The starting design is an antibody Fv, a heavy chain (HC) paired with a light chain (LC), modelled against an antitoxin.

Target: MSEAEDRIVVNPKVMGGKPIIKGTRIPVYFILELLSNGWSIDDILREYPHLSREDVLAAIKYAAKVLREKVIVKA

Starting design: VH: QVQLVQSGAEVKKPGASVKVSCKASGYNIKFFAMNWMRQAPGQGLEWMGWIHAILGASKYADKFQGRVTFTLDTSISTAYMELSRLRSDDTAVYYCARGHHFDPSGFHYWGQGTLVTVSS VL: DVVMTQSPLSLPVTLGQPASISCRSSQSLVDEFGNTWLHWYLQKPGQSPQLLIYKVPNRISGVPDRFSGSGSGTDFTLKISRVEAEDVGVYYCMQDLDDTATFGQGTKLEIK

This is the structural model for those sequences.
């Protein structure tokens, strides 16, 4: 298991089982929403100072892994 | 610098509705929760609920469910709280306050408050 | 429904002396990660509330270190080691463990 995977957890009792950053209730998708709306990693760390850069990178890596393993069918 | 500026005092009759605005500056309200509280004269603080733009969701305290609606207009950085079917015991100062999504660190930034007086 | 109970409701204190305010919740405020979702606010006369302590025991930047928050599960204490004139106002505890929030009734601190 990679170091990035150790930072992302799935707990059925937290956020309905959505992937979250370990030790928080912050879902991976929320990190992606911030980035997609133009936030830098430094902007995220400023507003969520208990997060590390490695936590944010882990969220991105987790999403990339999920997409790599998923077959996407377009009409 | 983060600042929340609320609309002015209102006097309403029972049965009417009131809509209080909260204009944010120094940040983009799309990315943070907006909470609403009220405080009746001489009384304590009472939480009314929150709205999250990115989540597309609101939560209302049970006491206000069915009477209160929160909305956002992100294009003008303004949050709104509308309370309907007003009663005399809705007389209070209403506050907006900024929280964080998913990891609220309490309410760090508050508006100045809006007095709503409900009298016949 | 989480009930938050503060004591005392009125707290006259001599300048320079310590003060202690208690807050009790009807259920544990500790989450599965060990975070405690209990916050303390001060509302000075004529002002909006201001956050002092978040997720006990964390102090907001700029809040003097004479303020400290502590507690376990359901019982919490805000301490002021040496009360100053600017500390006058109403203190509130608040919980937001889940997606709702509840304030205590408030403790009015006055200088005797």
């Amino acid at each position: 298991m990679s170091e990035a995977e150790d930072r992302i957890v799935v707990n059925p009792k937290v956020m309905g089982g959505k992937p979250i950053i370990k030790g928080t209730r912050i879902p991976v998708y929320f990190i992606l929403e911030l980035l997609s709306n133009g936030w830098s990693i430094d902007d995220i760390l400023r507003e969520y100072p208990h997060l590390s850069r490695e936590d944010v990178l882990a969220a991105i890596k987790y999403a990339a892994k999920v997409l790599r393993e998923k077959v996407i069918v377009k009409a | 610098q983060v600042q929340l500026v609320q609309s002015g005092a209102e006097v309403k009759k029972p049965g009417a509705s009131v809509k209080v605005s909260c204009k944010a500056s120094g940040y983009n309200i799309k990315f943070f929760a907006m909470n609403w509280m009220r405080q009746a004269p001489g009384q304590g603080l009472e939480w009314m609920g929150w709205i999250h733009a990115i989540l597309g969701a609101s939560k209302y305290a049970d006491k206000f469910q069915g009477r209160v609606t929160f909305t956002l207009d992100t294009s003008i950085s303004t949050a709104y709280m509308e309370l309907s079917r007003l009663r005399s015991d809705d007389t209070a100062v209403y506050y907006c306050a900024r929280g964080h999504h998913f990891d609220p660190s309490g309410f760090h930034y508050w508006g100045q408050g809006t007095l709503v007086t409900v009298s016949s | 429904d989480v009930v938050m109970t503060q004591s005392p409701l009125s707290l006259p204190v001599t300048l320079g002396q310590p003060a202690s305010i208690s807050c009790r919740s009807s259920q544990s405020l500790v989450d599965e990660f060990g975070n405690t979702w209990l916050h303390w606010y001060l509302q000075k006369p004529g002002q909006s509330p201001q956050l002092l302590i978040y997720k006990v025991p964390n102090r907001i930047s700029g809040v003097p270190d004479r303020f400290s928050g502590s507690g376990s599960g359901t019982d919490f204490t805000l301490k002021i080691s040496r009360v100053e004139a600017e500390d006058v106002g109403v203190y509130y505890c608040m919980q937001d463990l889940d997606d709702t929030a509840t304030f205590g009734q408030g403790t009015k601190l006055e200088i005797k």

All structures and binding effects here are computed predictions, and none comes from an experiment. Numbering is sequential along each chain. Binder residues carry HC or LC, and unprefixed residues belong to the target.

HC F31, HC F32 and HC I54 lie along a largely helical surface that includes F30, E33, L34 and W39. HC F102 nestles among M15, I26, P27 and F30, while HC R98 forms a salt bridge with E47. On the target's loops, LC E32 pairs with R25, and LC F33 covers I20, G23 and T24. Each trial alters the best design so far, called the parent sequence.

## Trial 1: HC 54

Should we expect HC I54→Y to leave binding intact, or change it?

Result: Change it, much for the better, in the prediction. In CDR-H2, isoleucine touches F30 and E33. Tyrosine keeps both and reaches Y29, while HC F31 gains F30 and HC K30 loses its hydrogen bond to N37. A broad ring probably covers this helix better. This variant becomes the parent sequence.

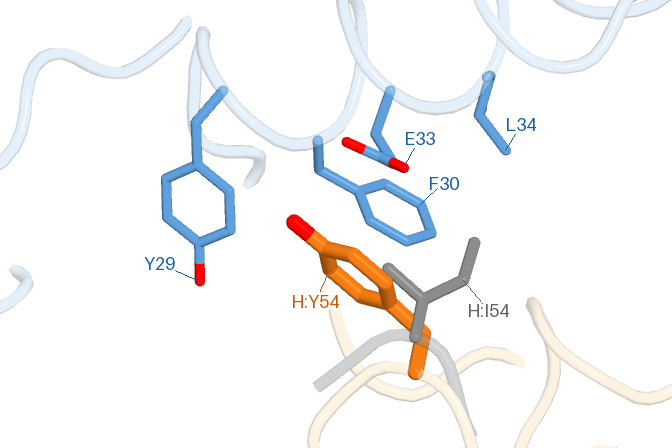
HC I54→Y, with the old side chain gray, the new one orange, and target Y29, F30, E33 and L34 blue. Only one of the repeated predictions is pictured each time, with dashes for its possible hydrogen bonds; the text counts only contacts that most of the models share.

## Trial 2: LC 31

Where does LC D31→Y land relative to the parent sequence?

Result: Below it, as modelled. This CDR-L1 aspartate only grazes R25. Tyrosine rests on V14, but LC F33 loses V14 and LC W37 loses R25, suggesting that the ring displaces its neighbours.

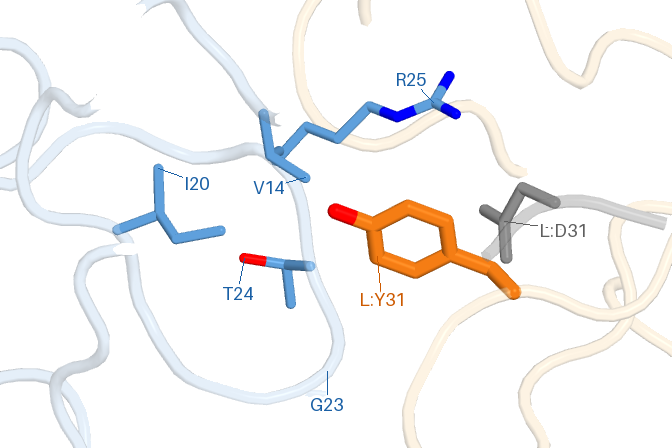
LC D31→Y near target V14 and R25.

## Trial 3: HC 100

Does HC H100→N strengthen binding to the antitoxin?

Result: No, predicted binding gets weaker. The CDR-H3 histidine leans on Y48 and hydrogen-bonds to the E47 backbone. Asparagine stays against Y48 and bonds to it instead, apparently a poor exchange.

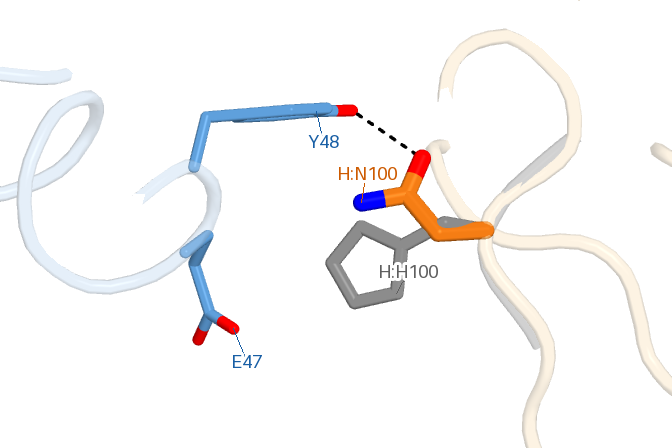
HC H100→N with target E47 and Y48.

## Trial 4: LC 33

Does LC F33→Y strengthen how the antibody holds the target?

Result: No, the computed hold gets weaker. Tyrosine keeps I20, G23 and T24 but gives up V14 and R25, and the salt bridge from LC D98 to R25 disappears. The added hydroxyl may shift how this CDR-L1 ring sits.

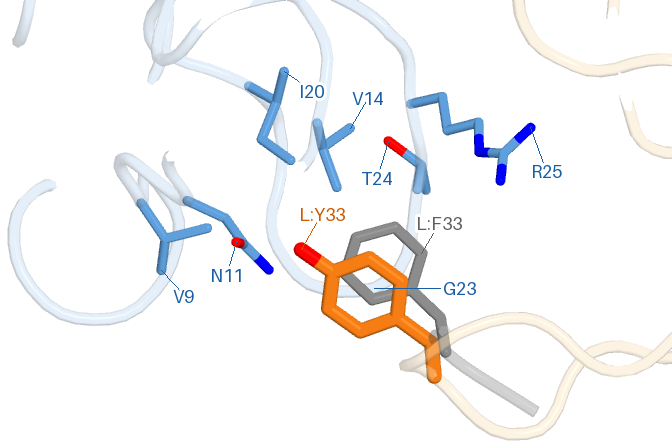
LC F33→Y among target V14, I20, G23, T24 and R25.

## Trial 5: LC 33

Does LC F33→L strengthen or weaken the complex?

Result: It is predicted to weaken it greatly. Leucine retains only V14 and T24, and the LC D98 salt bridge goes again. Being hydrophobic seems insufficient without phenylalanine's flat, wide face.

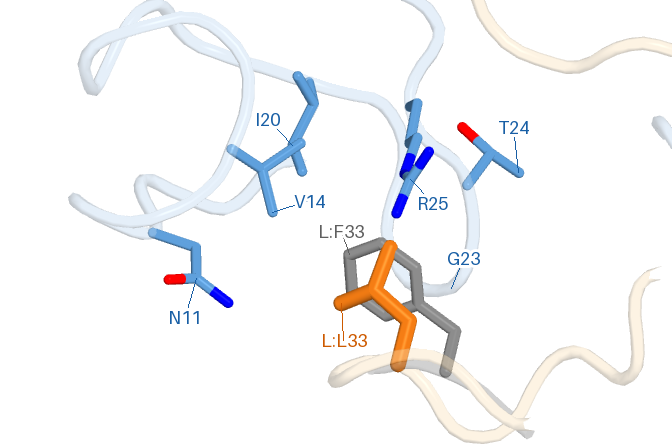
LC F33→L beside target V14, I20 and T24.

## Trial 6: HC 54

Compared with the parent sequence, does HC Y54→N improve binding?

Result: No, modelled binding declines sharply. Asparagine hydrogen-bonds to E33 but abandons Y29 and F30. A polar link apparently cannot replace packing against these aromatic residues.

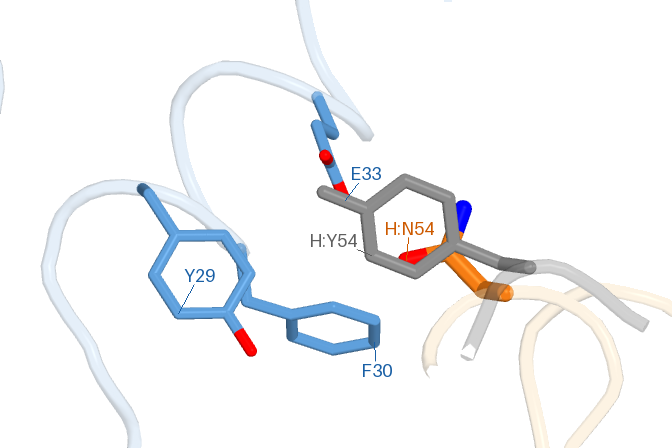
HC Y54→N with target Y29, F30 and E33.

## Trial 7: HC 30, 31 and 54

Should we expect HC K30→N, HC F31→T and HC Y54→R together to leave binding intact, or change it?

Result: The prediction is a large change for the worse. In the parent sequence, the lysine only brushes N37, but the rings span Y29, F30, E33, L34 and N37. The variant cannot be placed reliably. Lost aromatic packing is a plausible cause, though no single change can be blamed.

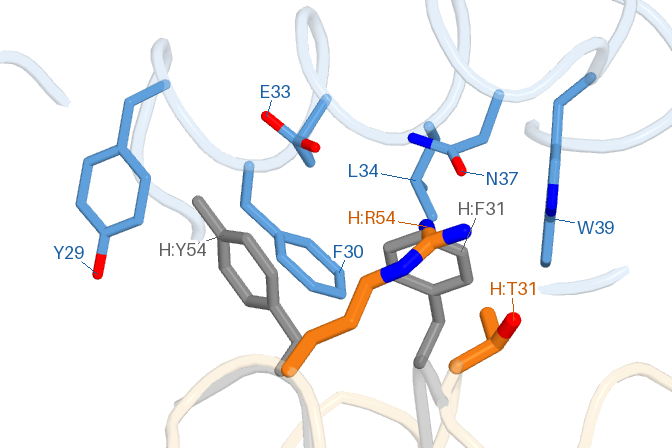
HC F31→T and HC Y54→R, laid onto the earlier design's pose, near target Y29, F30, L34 and N37.

## Trial 8: HC 54

Where does HC Y54→A land relative to the parent sequence?

Result: Far below it, by computation. No dependable pose emerges, but a methyl group is presumably too small to cover Y29, F30 and E33 as the ring does.

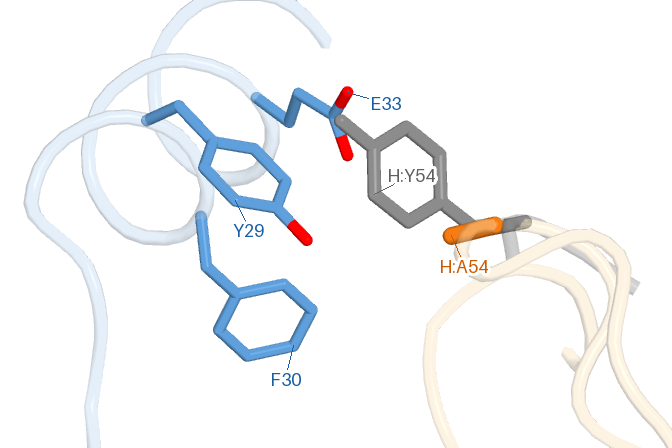
HC Y54→A with target Y29, F30 and E33.

## Trial 9: HC 32

Does HC F32→R strengthen binding to the target?

Result: No, predicted binding gets much weaker. This CDR-H1 phenylalanine lies against W39 and E47. Arginine could in principle pair with E47, but its placement is uncertain, and losing the ring beside W39 probably matters more.

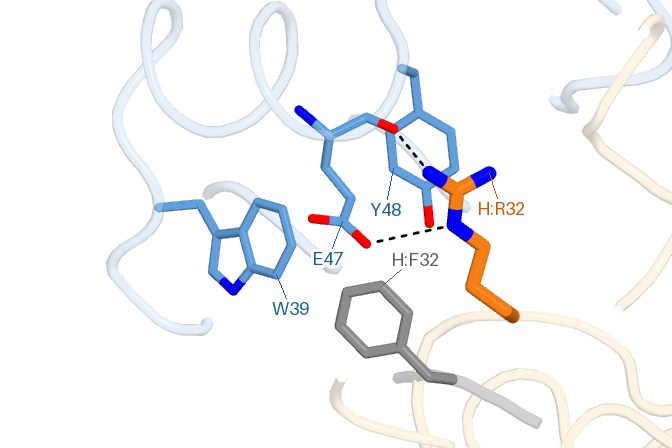
HC F32→R near target W39, E47 and Y48.

## Trial 10: HC 54, HC 102 and LC 97

Do HC Y54→I, HC F102→M and LC L97→R strengthen the antibody's hold?

Result: No, the modelled hold is far weaker. The antibody shifts: isoleucine misses Y29, methionine leaves the patch around I26 for P49 and H50, and LC R97 loses the backbone hydrogen bond to R25. HC R98 and HC H100 also release E47, and fresh contacts along the helix do not compensate. The changes are confounded, although trial 1 already ranks isoleucine well below tyrosine.

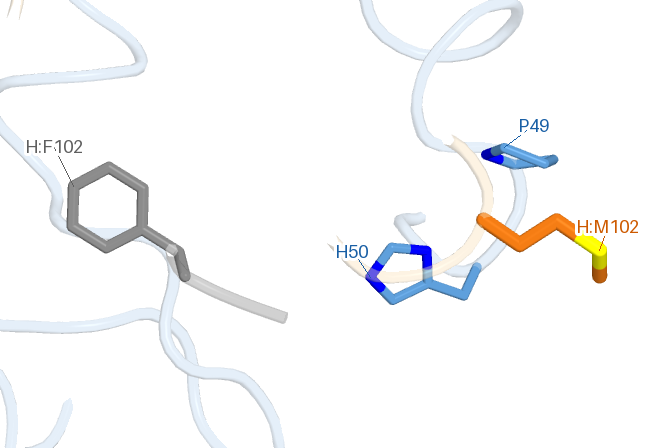
HC F102→M near target P49 and H50, with the old binder laid onto the new pose.

## Trial 11: LC 32

Does LC E32→F strengthen or weaken the complex?

Result: It weakens the predicted complex. This CDR-L1 position trades its salt bridge with R25 for contact with V14. Meanwhile LC F33 loses V14, and LC D98 loses its own bridge to R25. An acid seems more useful here than another ring.

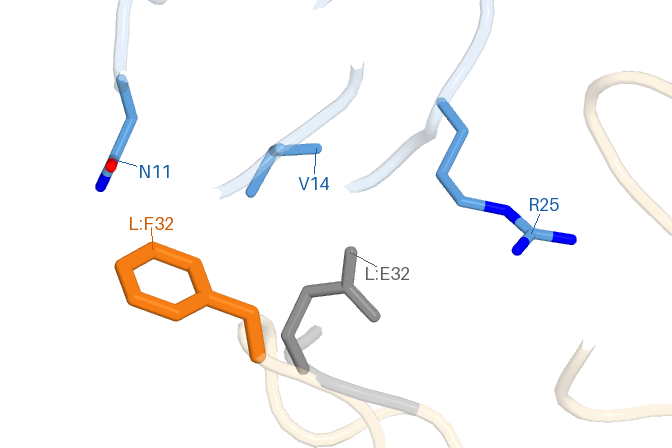
LC E32→F with target N11, V14 and R25.

## Trial 12: HC 31, HC 54 and LC 54

Compared with the parent sequence, do HC F31→V, HC Y54→F and LC Y54→F improve binding?

Result: No, computed binding falls steeply. Beforehand, the HC rings cover the helix, while LC Y54 in CDR-L2 just skims P49. Valine may be too short to span F30, L34 and N37, but with combined changes and no trustworthy pose, the cause stays open.

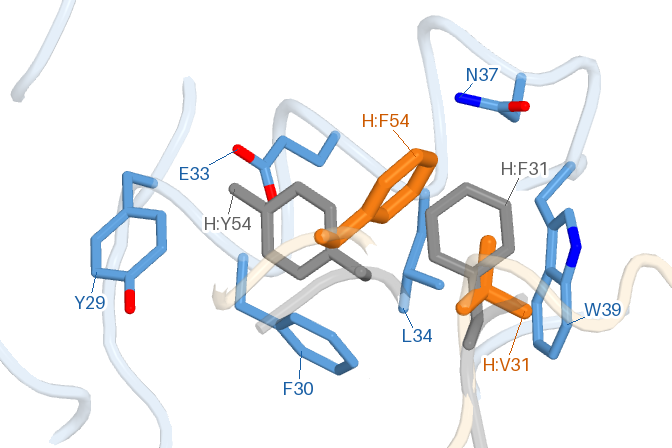
HC F31→V and HC Y54→F near target Y29, F30, L34 and N37.

## Trial 13: HC 102

Should we expect HC F102→M alone to leave binding intact, or change it?

Result: Change it, much for the worse, as predicted. The CDR-H3 ring contacts M15, R25, I26, P27 and F30. The variant's pose is unresolved, but flexible methionine probably fills this largely hydrophobic site less well.

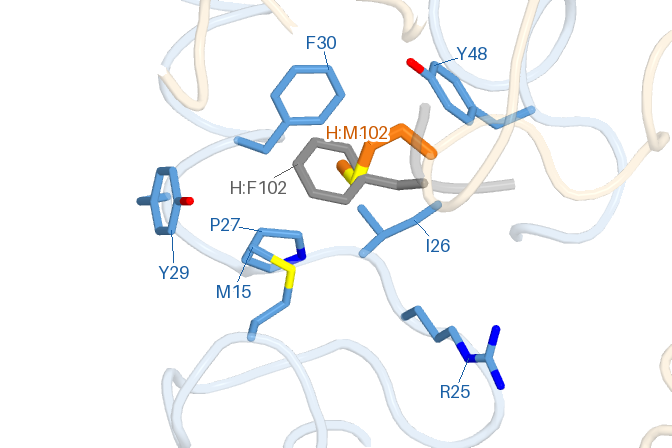
HC F102→M among target M15, I26, P27 and F30.

## Trial 14: HC 54, LC 37 and LC 97

Where does the variant with HC Y54→F, LC W37→Y and LC L97→I land relative to the parent sequence?

Result: Above it, in the prediction. HC F54 still covers Y29, F30 and E33, so the hydroxyl looks dispensable. Framework residue LC Y37 stays against R25, and LC I97 in CDR-L3 keeps the backbone bond to it. The LC E32 salt bridge and the hydrogen bond from HC D103 to H50 are lost, so the contacts do not explain the gain. All three changes enter the parent sequence together.

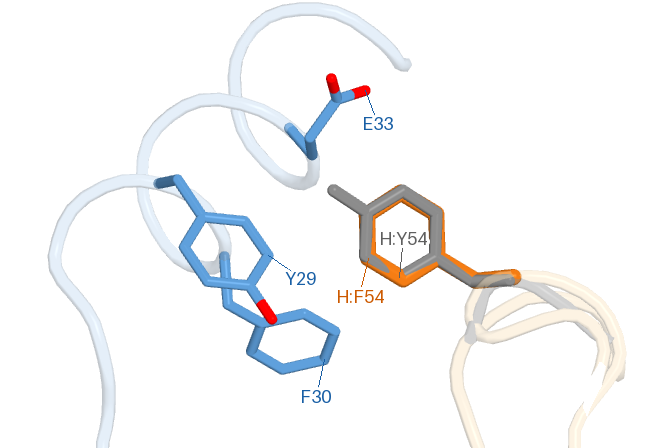
HC Y54→F with target Y29, F30 and E33.

## Trial 15: HC 103

Does HC D103→K strengthen binding to the antitoxin?

Result: No, expected binding gets far weaker. In CDR-H3, lysine keeps aspartate's contacts with Y48 and H50 and even bonds to the E47 backbone. R25 loses LC Y37 but regains LC E32. These contacts hardly explain the drop, so the charge reversal may be responsible.

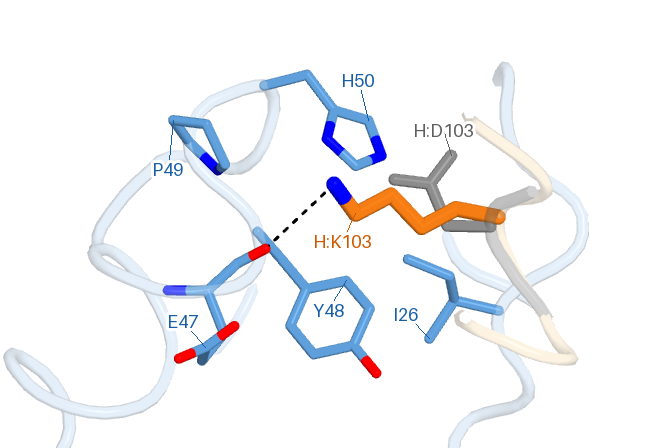
HC D103→K near target E47, Y48 and H50.

## Trial 16: HC 52

Does HC H52→F strengthen how the antibody holds the target?

Result: Yes, it strengthens modelled binding. The CDR-H2 histidine has no steady contact, and phenylalanine only grazes F30. A less polar ring may suit this hydrophobic edge, though so faint a contact is thin evidence. The change joins the parent sequence.

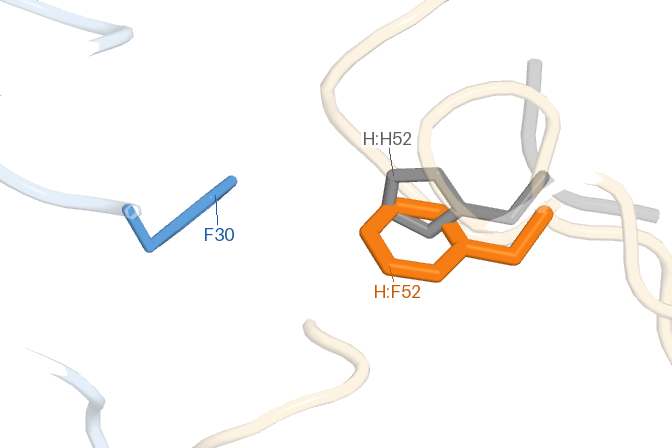
HC H52→F beside target F30.

## Trial 17: HC 32

Does HC F32→M strengthen or weaken the complex?

Result: It weakens it, as computed. Methionine touches W39 and E47 just as phenylalanine does, so the contacts offer no clear reason. A ring may simply fit the tryptophan better.

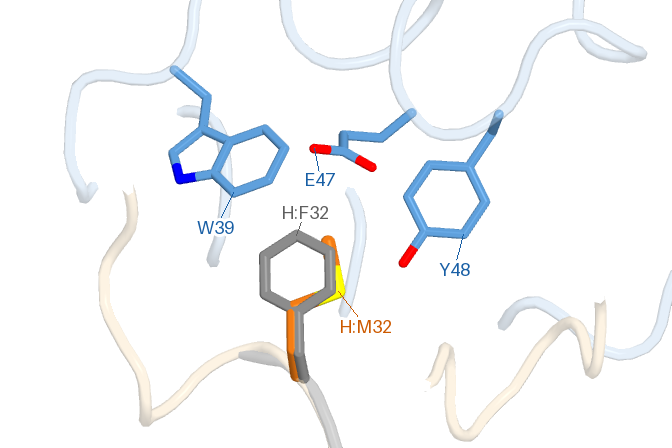
HC F32→M near target W39, E47 and Y48.

## Trial 18: HC 103

Compared with the parent sequence, does HC D103→E improve binding?

Result: No, predicted binding is on a par. Glutamate keeps I26, leaves Y48, reaches T24 and hydrogen-bonds to H50. However, HC H100 loses a hydrogen bond to E47 and HC F102 loses I26. Gains and losses seem to cancel, and the parent sequence keeps aspartate.

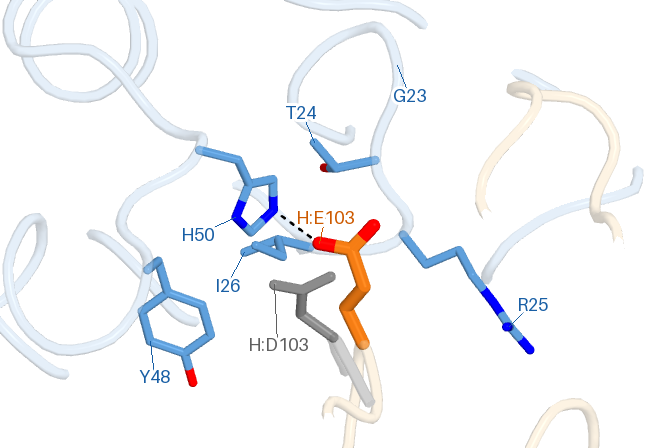
HC D103→E among target T24, I26, Y48 and H50.

## What the predictions favor

The best design is that of trial 16, predicted to bind far better than the start. It carries HC H52→F, HC I54→F, LC W37→Y and LC L97→I.

Final design: VH: QVQLVQSGAEVKKPGASVKVSCKASGYNIKFFAMNWMRQAPGQGLEWMGWIFAFLGASKYADKFQGRVTFTLDTSISTAYMELSRLRSDDTAVYYCARGHHFDPSGFHYWGQGTLVTVSS VL: DVVMTQSPLSLPVTLGQPASISCRSSQSLVDEFGNTYLHWYLQKPGQSPQLLIYKVPNRISGVPDRFSGSGSGTDFTLKISRVEAEDVGVYYCMQDIDDTATFGQGTKLEIK

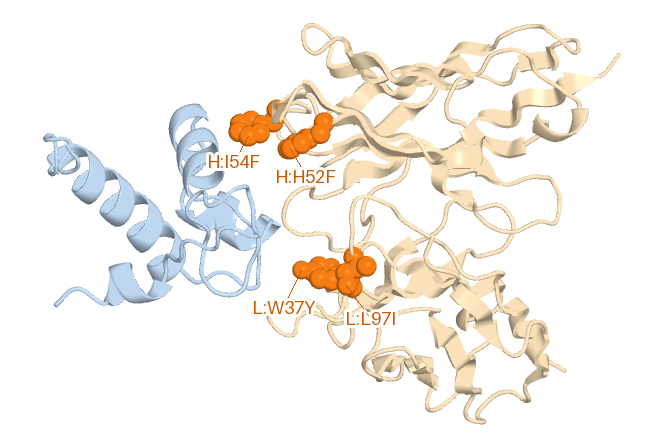
The whole final complex, with the target pale blue, the binder pale orange, and side chains that differ from the start as orange spheres.

The predictions favor aromatic rings on this target's hydrophobic surfaces. That means tyrosine or phenylalanine at HC 54 against Y29 and F30, and phenylalanine at HC 102 around I26, at HC 32 against W39, and at LC 33 over I20, G23 and T24. Phenylalanine also helps at HC 52. HC F31 covers the helix too, though it is never changed alone.

Around these rings, they favor matched polar partners: HC R98 and HC H100 for E47, LC E32 and LC D98 for R25, and either acid at HC 103. They disfavor replacing the rings with small, flexible or charged side chains, adding a hydroxyl at LC 33, putting rings in place of the acids at LC 31 and LC 32, and placing lysine at HC 103.